The binder covered a mostly helical face of the target, a DUF1642 domain-containing protein from Enterobacterales (possibly one domain of it). Tryptophans, leucines and a methionine made this surface largely hydrophobic, histidines interrupted it, and acidic residues lined part of its rim. The binder was a nanobody, numbered sequentially along the chain shown. Structures and outcomes alike were computed, each design being judged on its modelled interface; nothing was measured.

Target sequence: MIDKENIVDGIIITHEDNPNKKLIFNFYSWVEVLKAIIVKYANKSESEAEYLVLNHPAVYGYKNSYMSVALLGHESEYDWAMLMAYGHEYWEKGVPAYEPEGFDEWLEQYKKEHNLARFIFE

Starting nanobody: QVQLQESGGGLVEAGGSLRLSCLGSGLDFSSTRMGWFRQAPGKEREFVASISFNGARTNYADSVKGRFTISRDNAKNTVYLQMSSLKPEDTAVYYCAGLNVYLELVWGQGTQVTVSS

In silico complex, binder last:
């Protein structure tokens, strides 16, 4: 299990080919969003959602490079949350492949209420 | 073990179209987020497009939005980039990339796209 003190916002990652180009990876915020999605859309308890997220390779074994985080920032947290909750090919198991109606509005409100940060590209 | 092989690059006139393919081996596409990046001479590698595990969500760089379309066929372990309305500024080596469950990018070797005016 990952040491929770290493799950933090504000991780600065420098572009592999340009030292003047950086992004900010808000890892804590990403983890908290995934847990919230699993609770609301996968009908798991908060403790089970935490277990599923913290024991996923993307969290305990994460590799942080500029390009990988840039790609992650263009992806939906819903997809990662459903992968963590239900496993590979979750859409083949009756789990919706697309975000449910109202997902974006709910997520934006959740982030505001809990002061969760976005990825920042510079 | 894991390999990504791009194909479909070449020389094309401005305004033309080209379709890139990326074939994966040793990789389960249904658990891999796929994307395209490009690198022009003397420039940094930049994001072009990405597609989710199931193909439900696609994302594009502003410079290619409306002109390029990413798609995937998981049964064939293949990702495509359909490029249209090509401009000389699109000239670059195009790289296929896959994001594994450890958030690590796996890269293909690249395919050259050259757009002449």
């Amino acid at each position: 299990m990952i040491d929770k003190e290493n799950i933090v916002d504000g991780i600065i990652i420098t572009h592999e080919d340009n030292p003047n180009k950086k992004l900010i990876f808000n890892f804590y915020s990403w983890v908290e969003v995934l847990k919230a999605i699993i609770v609301k859309y996968a009908n798991k308890s908060e403790s089970e959602a935490e277990y599923l997220v913290l024991n996923h390779p993307a969290v305990y074994g994460y590799k942080n490079s500029y390009m990988s985080v840039a790609l992650l920032g263009h992806e939906s947290e819903y997809d990662w949350a459903m992968l963590m909750a239900y496993g590979h090919e979750y859409w083949e198991k009756g789990v919706p492949a697309y975000e449910p109606e109202g997902f974006d509005e709910w997520l934006e409100q959740y982030k505001k209420e809990h002061n969760l940060a976005r990825f920042i590209f510079e | 073990q894991v390999q990504l092989q791009e194909s479909g690059g070449g020389l094309v006139e401005a305004g033309g179209s080209l379709r890139l393919s990326c074939l994966g081996s040793g990789l389960d596409f249904s658990s891999t987020r796929m994307g395209w990046f490009r690198q022009a001479p003397g420039k940094e590698r930049e994001f072009v497009a990405s597609i989710s595990f199931n193909g439900a969500r696609t994302n594009y760089a502003d410079s290619v939005k409306g002109r390029f379309t990413i798609s995937r066929d998981n049964a064939k372990n293949t990702v495509y980039l359909q490029m249209s309305s090509l401009k000389p500024e699109d000239t670059a080596v195009y790289y296929c990339a896959g994001l594994n469950v450890y958030l690590e990018l796996v890269w293909g070797q690249g395919t050259q796209v050259t757009v002449s005016s």

In the starting model, CDR3 residues Leu99, Leu103 and Leu105 lay on the target's hydrophobic helices, around Met67, Ser68, Leu72 and Trp80. CDR2 reached the target's Trp91 through Phe53 and Asn54, and its Glu99 through a salt bridge from Arg57. Framework residue Glu44 paired with the target's Lys21. This nanobody was the first baseline, and each design below was built on the baseline of its time.

The first design carried Ser31Asp in CDR1, Phe53Met in CDR2 and Tyr102Pro in CDR3. Ser31 had touched the target's His88, and Phe53 its Asp79, Trp80, Leu83, Tyr90 and Trp91. Tyr102 had covered the target's Pro57, Tyr60 and Gly61, with a backbone pairing to Lys63. Predicted affinity fell, and the baseline stood. Asp31 hydrogen-bonded to His88, but Met53 kept only Leu83 and Trp91, and Pro102 held no stable contact. The wider loss of CDR3 contact probably contributed.

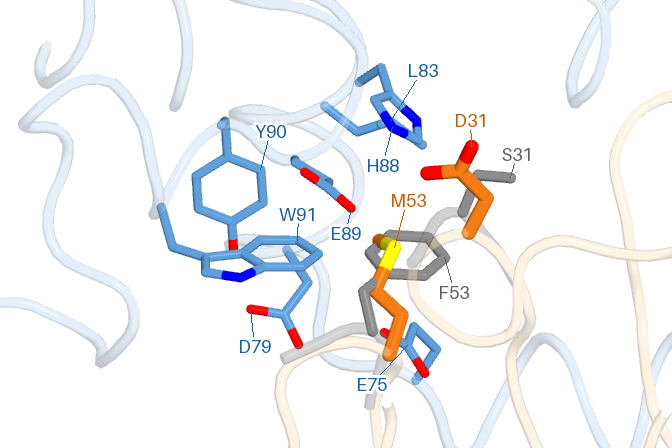
Ser31Asp and Phe53Met, with the old binder side chains in gray, the new ones in orange, and target residues including Leu83, His88 and Trp91 in blue. Each close-up shows one of several predicted models, with close polar atoms joined by dashes; the description keeps to bonds found in a majority of the models.

The next design combined two CDR2 substitutions, Ser52Lys and Asn59Ser. Ser52 had only grazed the target's Glu75 and Asp79, while Asn59 had rested on His74 and hydrogen-bonded to its backbone. The pair ranked lower than the baseline, which was kept. Neither new side chain was placed with confidence, so the contacts do not explain the loss.

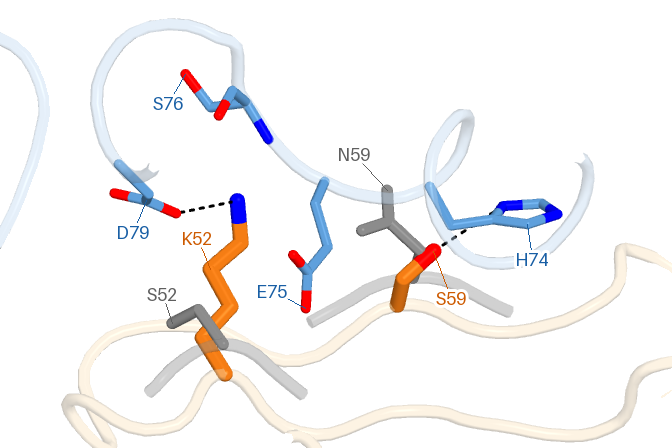
Ser52Lys and Asn59Ser near the target's His74, Glu75, Ser76 and Asp79.

Ser52Arg in CDR2 was then joined to Tyr102Asp in CDR3. The old residues were those already described: a serine grazing the target's Glu75 and Asp79, and a tyrosine over Pro57, Tyr60 and Gly61. This combination was predicted to be severely damaging, and the baseline did not change. Both new side chains were poorly defined in the model, leaving the cause open.

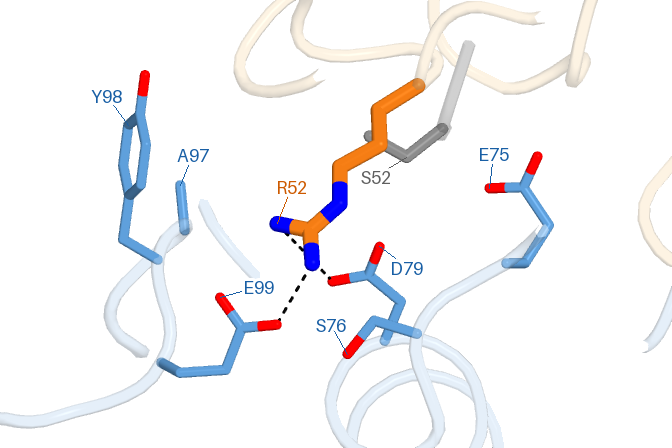
Ser52Arg beside the target's Glu75, Asp79 and Glu99.

Arg33Val in CDR1 was paired with Tyr102Asn in CDR3. Arg33 had formed a salt bridge with the target's Glu75 and touched Trp80; Tyr102 had its usual contacts. Predicted affinity rose, and both substitutions entered the baseline. Val33 now met the target's Leu71 and Glu75, while Asn102 kept only Pro57. Ser50 also settled against His74. An uncharged side chain beside Leu71 may have suited this spot, though the two changes were not separated.

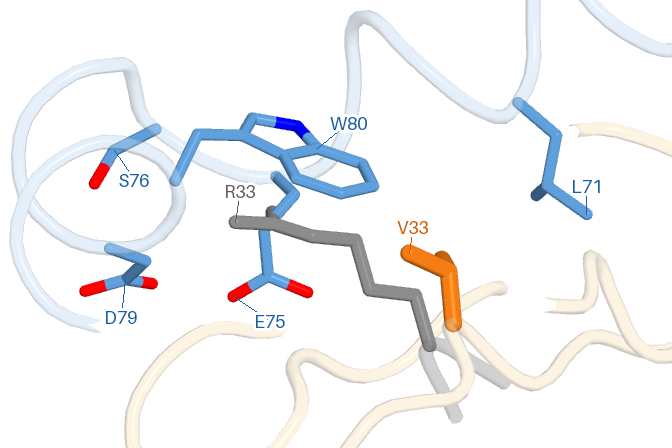
Arg33Val facing the target's Leu71, Glu75 and Trp80.

On this new baseline, Ser31Pro in CDR1 was combined with Ser52Arg in CDR2. Ser31 had hydrogen-bonded to the target's His88, and Ser52 still grazed Glu75 and Asp79. The design showed a large predicted loss and was not carried forward. Arg52 gained salt bridges with both acids, but Pro31 touched His88 without a hydrogen bond. Nearby, Asp28 lost its own bond to His88, and Ser30 left Glu89 and Trp91. These losses along CDR1 plausibly outweighed the added charge pairing.

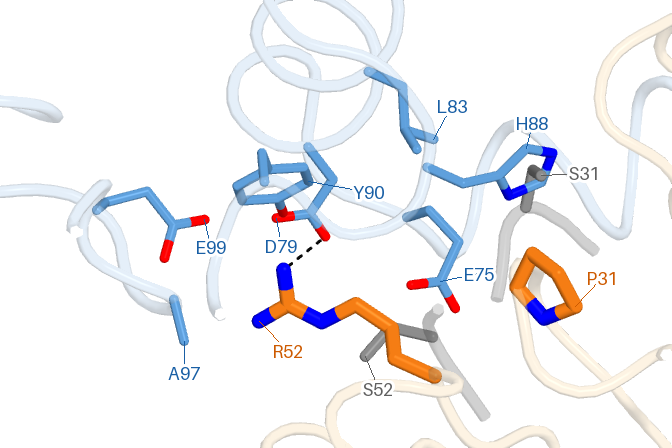
Ser31Pro and Ser52Arg near the target's Glu75, Asp79 and His88.

Val33Ser in CDR1 came together with Leu99Val in CDR3. Val33 had lain against the target's Leu71 and Glu75, and Leu99 against Ser68, Leu71 and Leu72. Predicted affinity decreased, leaving the baseline in place. Ser33 hydrogen-bonded to Glu75 but no longer covered Leu71, and the shorter Val99 touched Leu71 alone. Reduced hydrophobic contact is the likely reason.

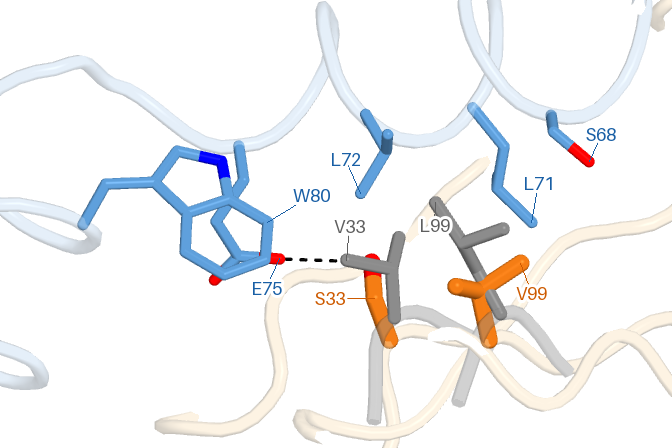
Val33Ser and Leu99Val around the target's Ser68, Leu71, Leu72 and Glu75.

Two neighbors in CDR3 changed next: Asn100Leu and Val101Ile. Asn100 had made no lasting contact, while Val101 had paired through its backbone with the target's Ala58. There was a predicted gain, and both substitutions joined the baseline. Leu100 grazed Trp80, and Ile101 reached Pro57 while keeping the backbone pairing. Asn102 now paired with Lys63 through its backbone, and Leu103 reached Trp30. The larger hydrophobic side chains probably helped, in unknown proportion.

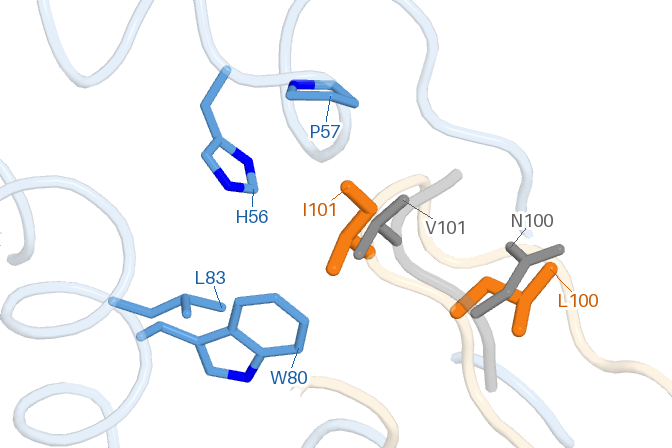
Asn100Leu and Val101Ile near the target's Pro57 and Trp80.

Asn54Gln in CDR2 was combined with Leu99Gly and Leu100Thr in CDR3. Asn54 had lain on the target's Trp91 and hydrogen-bonded to Tyr90 and to the backbone of Ala97. Leu99 had covered Ser68, Leu71 and Leu72; Leu100 had grazed Trp80. The design ranked far lower, so the baseline was retained. Gln54 lost only the Tyr90 bond, but Gly99 just grazed Leu71 and Thr100 held nothing steadily. Asn102 also lost its contacts with Pro57 and Lys63. Removing the Leu99 side chain likely left too little hydrophobic contact.

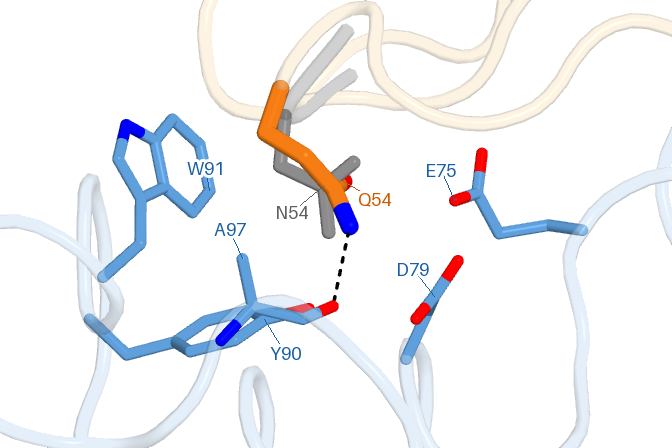
Asn54Gln near the target's Tyr90, Trp91 and Ala97.

A CDR2 pair followed, Asn54Leu with Arg57Met. Asn54 had the contacts just described, and Arg57 had touched the target's Ser76 and formed salt bridges with Asp79 and Glu99. Predicted affinity fell, and neither change was kept. Leu54 lay on Trp91 and Tyr98 without hydrogen bonds, and Met57 retained only Ser76. The loss of polar and charged pairing offers a reasonable explanation.

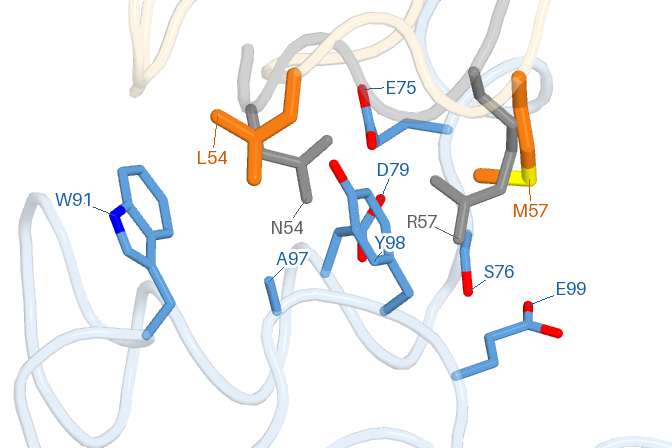
Asn54Leu and Arg57Met near the target's Asp79, Trp91, Tyr98 and Glu99.

The following design held Asn59Tyr in CDR2 with Ile101Arg and Leu105Gln in CDR3. Asn59 had rested on the target's His74, Ile101 had touched Pro57 and paired with Ala58, and Leu105 had covered Met67 and Ser68. The trio was predicted to be strongly damaging, and the baseline remained. Tyr59 still met His74, and Arg101 kept its backbone pairing but not Pro57. Gln105 exchanged Met67 for hydrogen bonds to Ser65 and Ser68. Polar or charged groups in place of hydrophobic ones probably contributed.

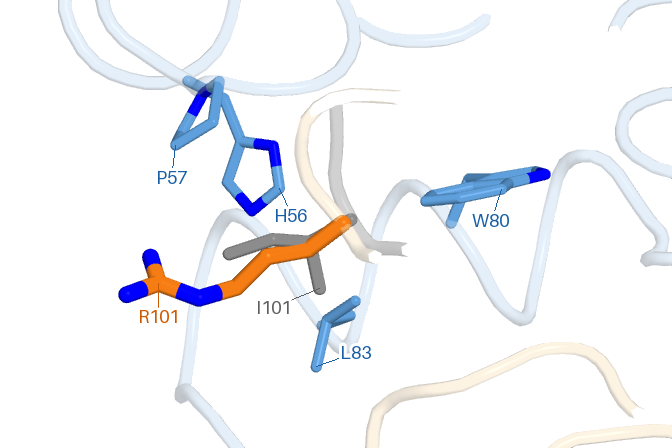
Ile101Arg near the target's His56, Pro57 and Trp80.

Val33Arg in CDR1 and Asn102Tyr in CDR3 brought back two residues of the starting nanobody. Val33 had met the target's Leu71 and Glu75; Asn102 had touched Pro57 and paired with the backbone of Lys63. Predicted affinity dropped sharply, and the baseline was unaltered. Arg33 regained its salt bridge with Glu75, and Tyr102 regained Tyr60 and Gly61 while keeping the Lys63 pairing. The added contacts do not explain the loss, although it agrees with the earlier gain from the opposite pair.

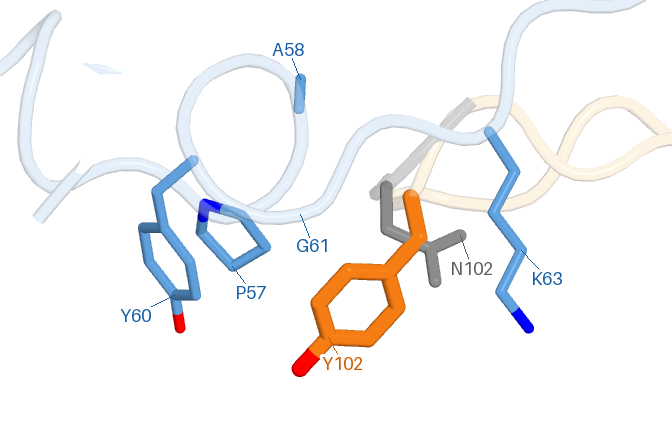
Asn102Tyr over the target's Pro57, Tyr60, Gly61 and Lys63.

Ser31Asp in CDR1 was then tested with Phe53Met and Asn59Asp in CDR2. Ser31 had grazed the target's Leu83 and His88, Phe53 had touched a broad group including Trp80, Leu83, Tyr90 and Trp91, and Asn59 had rested on His74. The set was predicted to be advantageous, and all three substitutions were carried forward. Asp31 hydrogen-bonded to His88 and Asp59 to His74, while Met53 kept Trp80, Leu83 and Trp91. The acidic residues beside histidines are a likely source of the gain. Asp31 and Met53 had ranked lower earlier, but alongside Pro102 and on a different baseline.

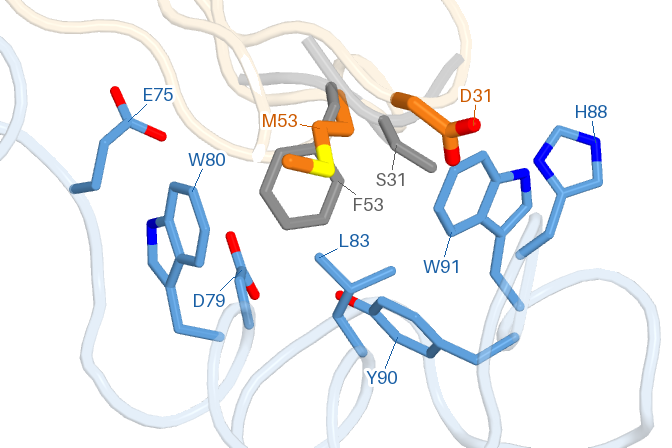
Ser31Asp and Phe53Met near the target's Trp80, Leu83, His88 and Trp91.

Asp31Ala in CDR1 was joined by Asn102Asp and Leu103Lys in CDR3. Asp31 had bonded to the target's His88, and Asn102 had touched Pro57 and paired with Lys63. Leu103 had been surrounded by Trp30, Ala58, Tyr62, Leu72 and Trp80. The design ranked lower, and the baseline held. Ala31 merely grazed His88, Asp102 lost the Lys63 pairing, and Lys103 kept only Ala58 and Leu72. A charged lysine was probably a poor match for this hydrophobic site.

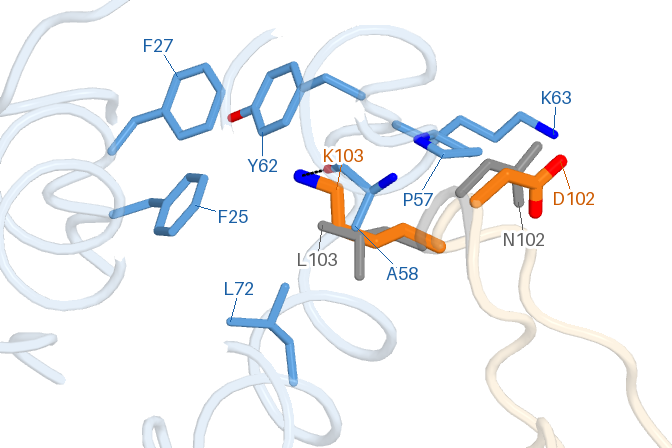
Asn102Asp and Leu103Lys near the target's Pro57, Ala58, Tyr62, Lys63 and Leu72.

Ile101Glu and Glu104Gly, both in CDR3, were tested together. Ile101 had paired through its backbone with the target's Ala58, and Glu104 had grazed Lys63. A predicted loss followed, so neither was adopted. Glu101 touched Pro57 but gave up the backbone pairing; Gly104 still grazed Lys63. Elsewhere, Asn54 regained Tyr90, while Arg57 lost Ser76. The missing backbone pairing may account for part of the decline.

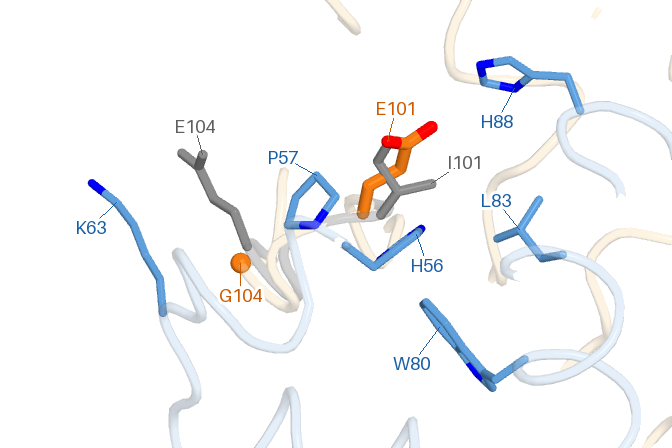
Ile101Glu and Glu104Gly near the target's Pro57 and Lys63.

The next combination was Ser50Trp in CDR2 with Asn102Met and Leu105His in CDR3. Ser50 had grazed the target's Leu71, His74 and Glu75, Asn102 had its Pro57 and Lys63 contacts, and Leu105 had covered Met67 and Ser68. Predicted affinity fell steeply, and the baseline was kept. Trp50 lay against His74 and Glu75, Met102 gained Tyr60 but lost the Lys63 pairing, and His105 kept Met67 and bonded to Ser68. Asp59 lost its bond to His74, perhaps because of the bulky tryptophan nearby.

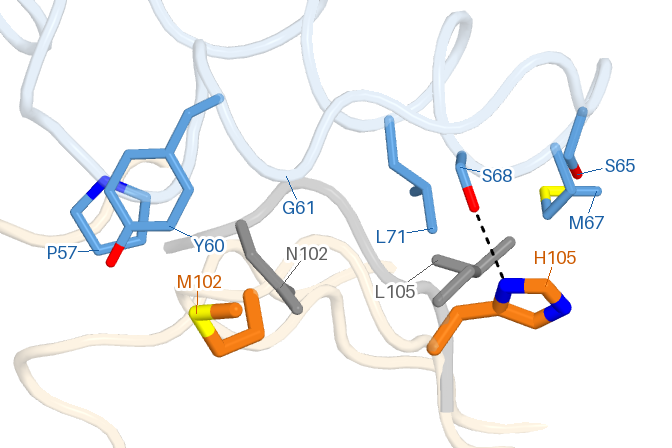
Asn102Met and Leu105His near the target's Pro57, Tyr60, Met67 and Ser68.

Ser52Ala in CDR2 was combined with Leu103Tyr in CDR3. Ser52 had grazed the target's Glu75 and Asp79, and Leu103 had occupied its hydrophobic site between Trp30 and Trp80. The pair was predicted to be highly damaging and was set aside. Ala52 made the same slight contacts. Tyr103 gained Gly61, Lys63 and Ser68 but lost both tryptophans, while Asn102 lost Pro57 and Lys63. The larger, more polar tyrosine may have disturbed its neighbors.

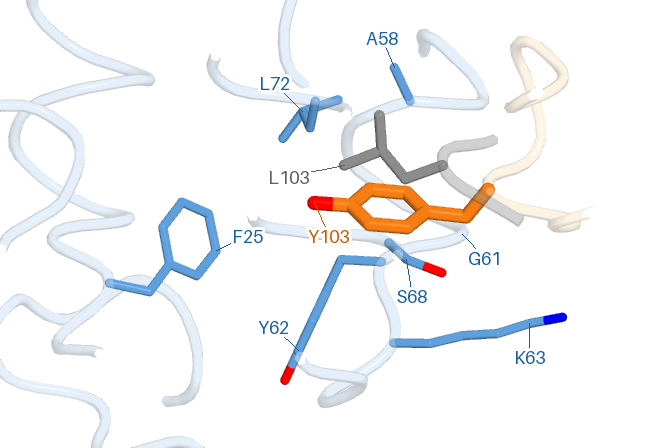
Leu103Tyr near the target's Ala58, Tyr62, Lys63 and Leu72.

Asp31Lys in CDR1 accompanied Ile101Tyr in CDR3. Asp31 had bonded to the target's His88, and Ile101 had paired with the backbone of Ala58. Together they ranked below the baseline, which stayed the same. Lys31 touched His88 without a hydrogen bond. Tyr101 reached His56, Pro57 and His88, but its backbone pairing disappeared, as did that of Asn102 with Lys63. These lost hydrogen bonds probably mattered more than the added aromatic contact.

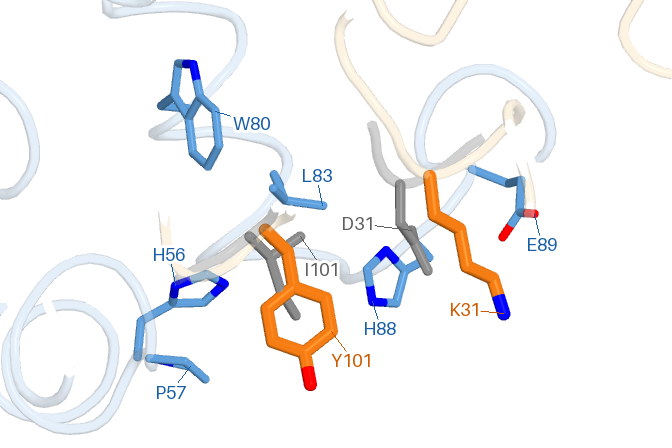
Asp31Lys and Ile101Tyr near the target's His56, Pro57 and His88.

Ser52Arg returned in CDR2, now with Leu105Phe in CDR3. Ser52 had grazed the target's Glu75 and Asp79, and Leu105 had covered Met67 and Ser68. A large predicted loss resulted, and the baseline persisted. Arg52 formed salt bridges with Asp79 and Glu99, and Phe105 added Leu71 to its contacts. Framework Phe37 lost Leu71, and Arg57 lost Ser76, but these shifts do not clearly explain so large a drop.

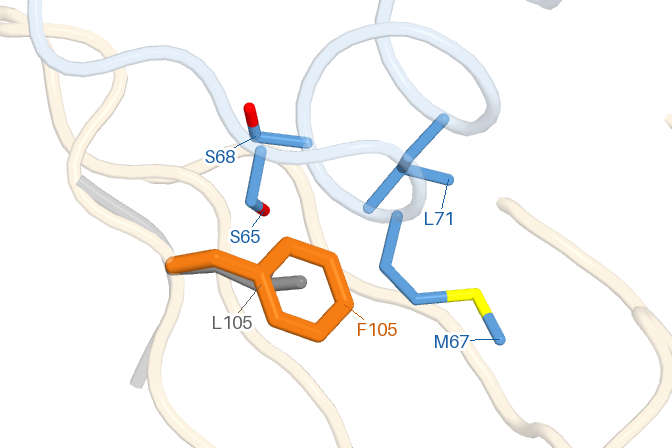
Leu105Phe near the target's Met67, Ser68 and Leu71.

The last design brought together Ser50Asn and Ser52Asp in CDR2 and Ile101Val in CDR3. Ser50 had grazed the target's Leu71, His74 and Glu75, Ser52 had grazed Glu75 and Asp79, and Ile101 had paired with Ala58. Predicted affinity decreased, and the baseline was final. Asn50 gained a hydrogen bond to Glu75, and Val101 kept the backbone pairing. Asp52, however, put a negative charge close to Glu75 and Asp79, and repulsion there is a likely contributor.

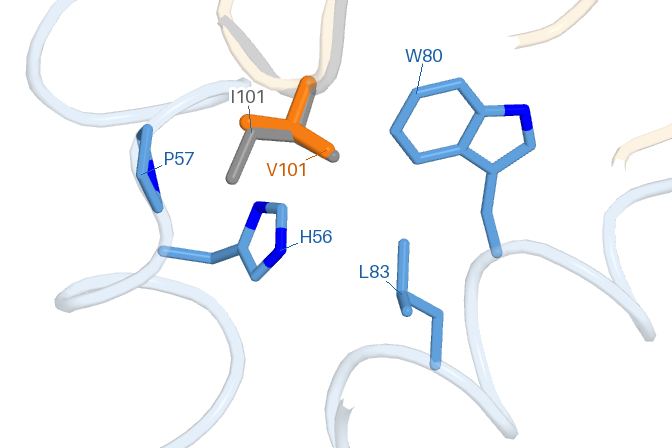
Ile101Val near the target's His56, Pro57 and Trp80.

The best-ranked design therefore carried Ser31Asp, Arg33Val, Phe53Met, Asn59Asp, Asn100Leu, Val101Ile and Tyr102Asn. Its predicted affinity was far above that of the starting nanobody, and its interface was modelled with confidence.

Final nanobody: QVQLQESGGGLVEAGGSLRLSCLGSGLDFSDTVMGWFRQAPGKEREFVASISMNGARTDYADSVKGRFTISRDNAKNTVYLQMSSLKPEDTAVYYCAGLLINLELVWGQGTQVTVSS

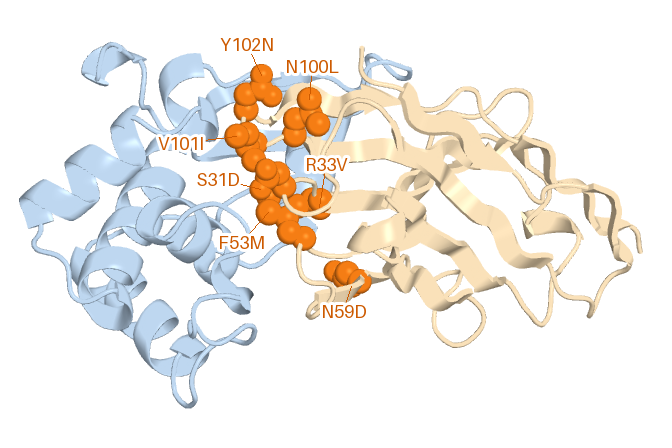
The final complex, with the target in pale blue, the binder in pale orange, and the side chains that differ from the start as orange spheres.

The predictions favored a binder that kept a hydrophobic CDR3 over the target's helices. Leucine at binder positions 99, 103 and 105 served the surface around the target's Leu72, Trp80, Met67 and Ser68; every design that replaced one of them ranked lower, whether the newcomer was smaller, polar, charged or aromatic. Isoleucine at 101, beside leucine at 100, was favored, with the backbone pairing to Ala58 intact. At 102, asparagine was preferred to the residues tried, even those making more contacts. Valine at 33 suited the area near Leu71 better than arginine or serine appeared to.

Polar groups were favored where they had a matching partner: aspartate at 31 for the target's His88, aspartate at 59 for His74, asparagine at 54 beside Trp91, and arginine at 57 for Glu99. Methionine at 53 was acceptable among Trp80, Leu83 and Trp91, within a set that improved the ranking. Small serines at 50 and 52 were best left alone. Position 52 is a particular caution, because arginine there never accompanied a gain, even when it formed salt bridges with the target's acids.

Every design combined substitutions, so these preferences belong to positions seen in company, not to isolated effects. Overall, the predictions favor filling the hydrophobic center with leucine-like side chains, placing acids beside the histidines, and avoiding charge in the center, bulk at position 50, and any trade of backbone pairing for extra side-chain contact.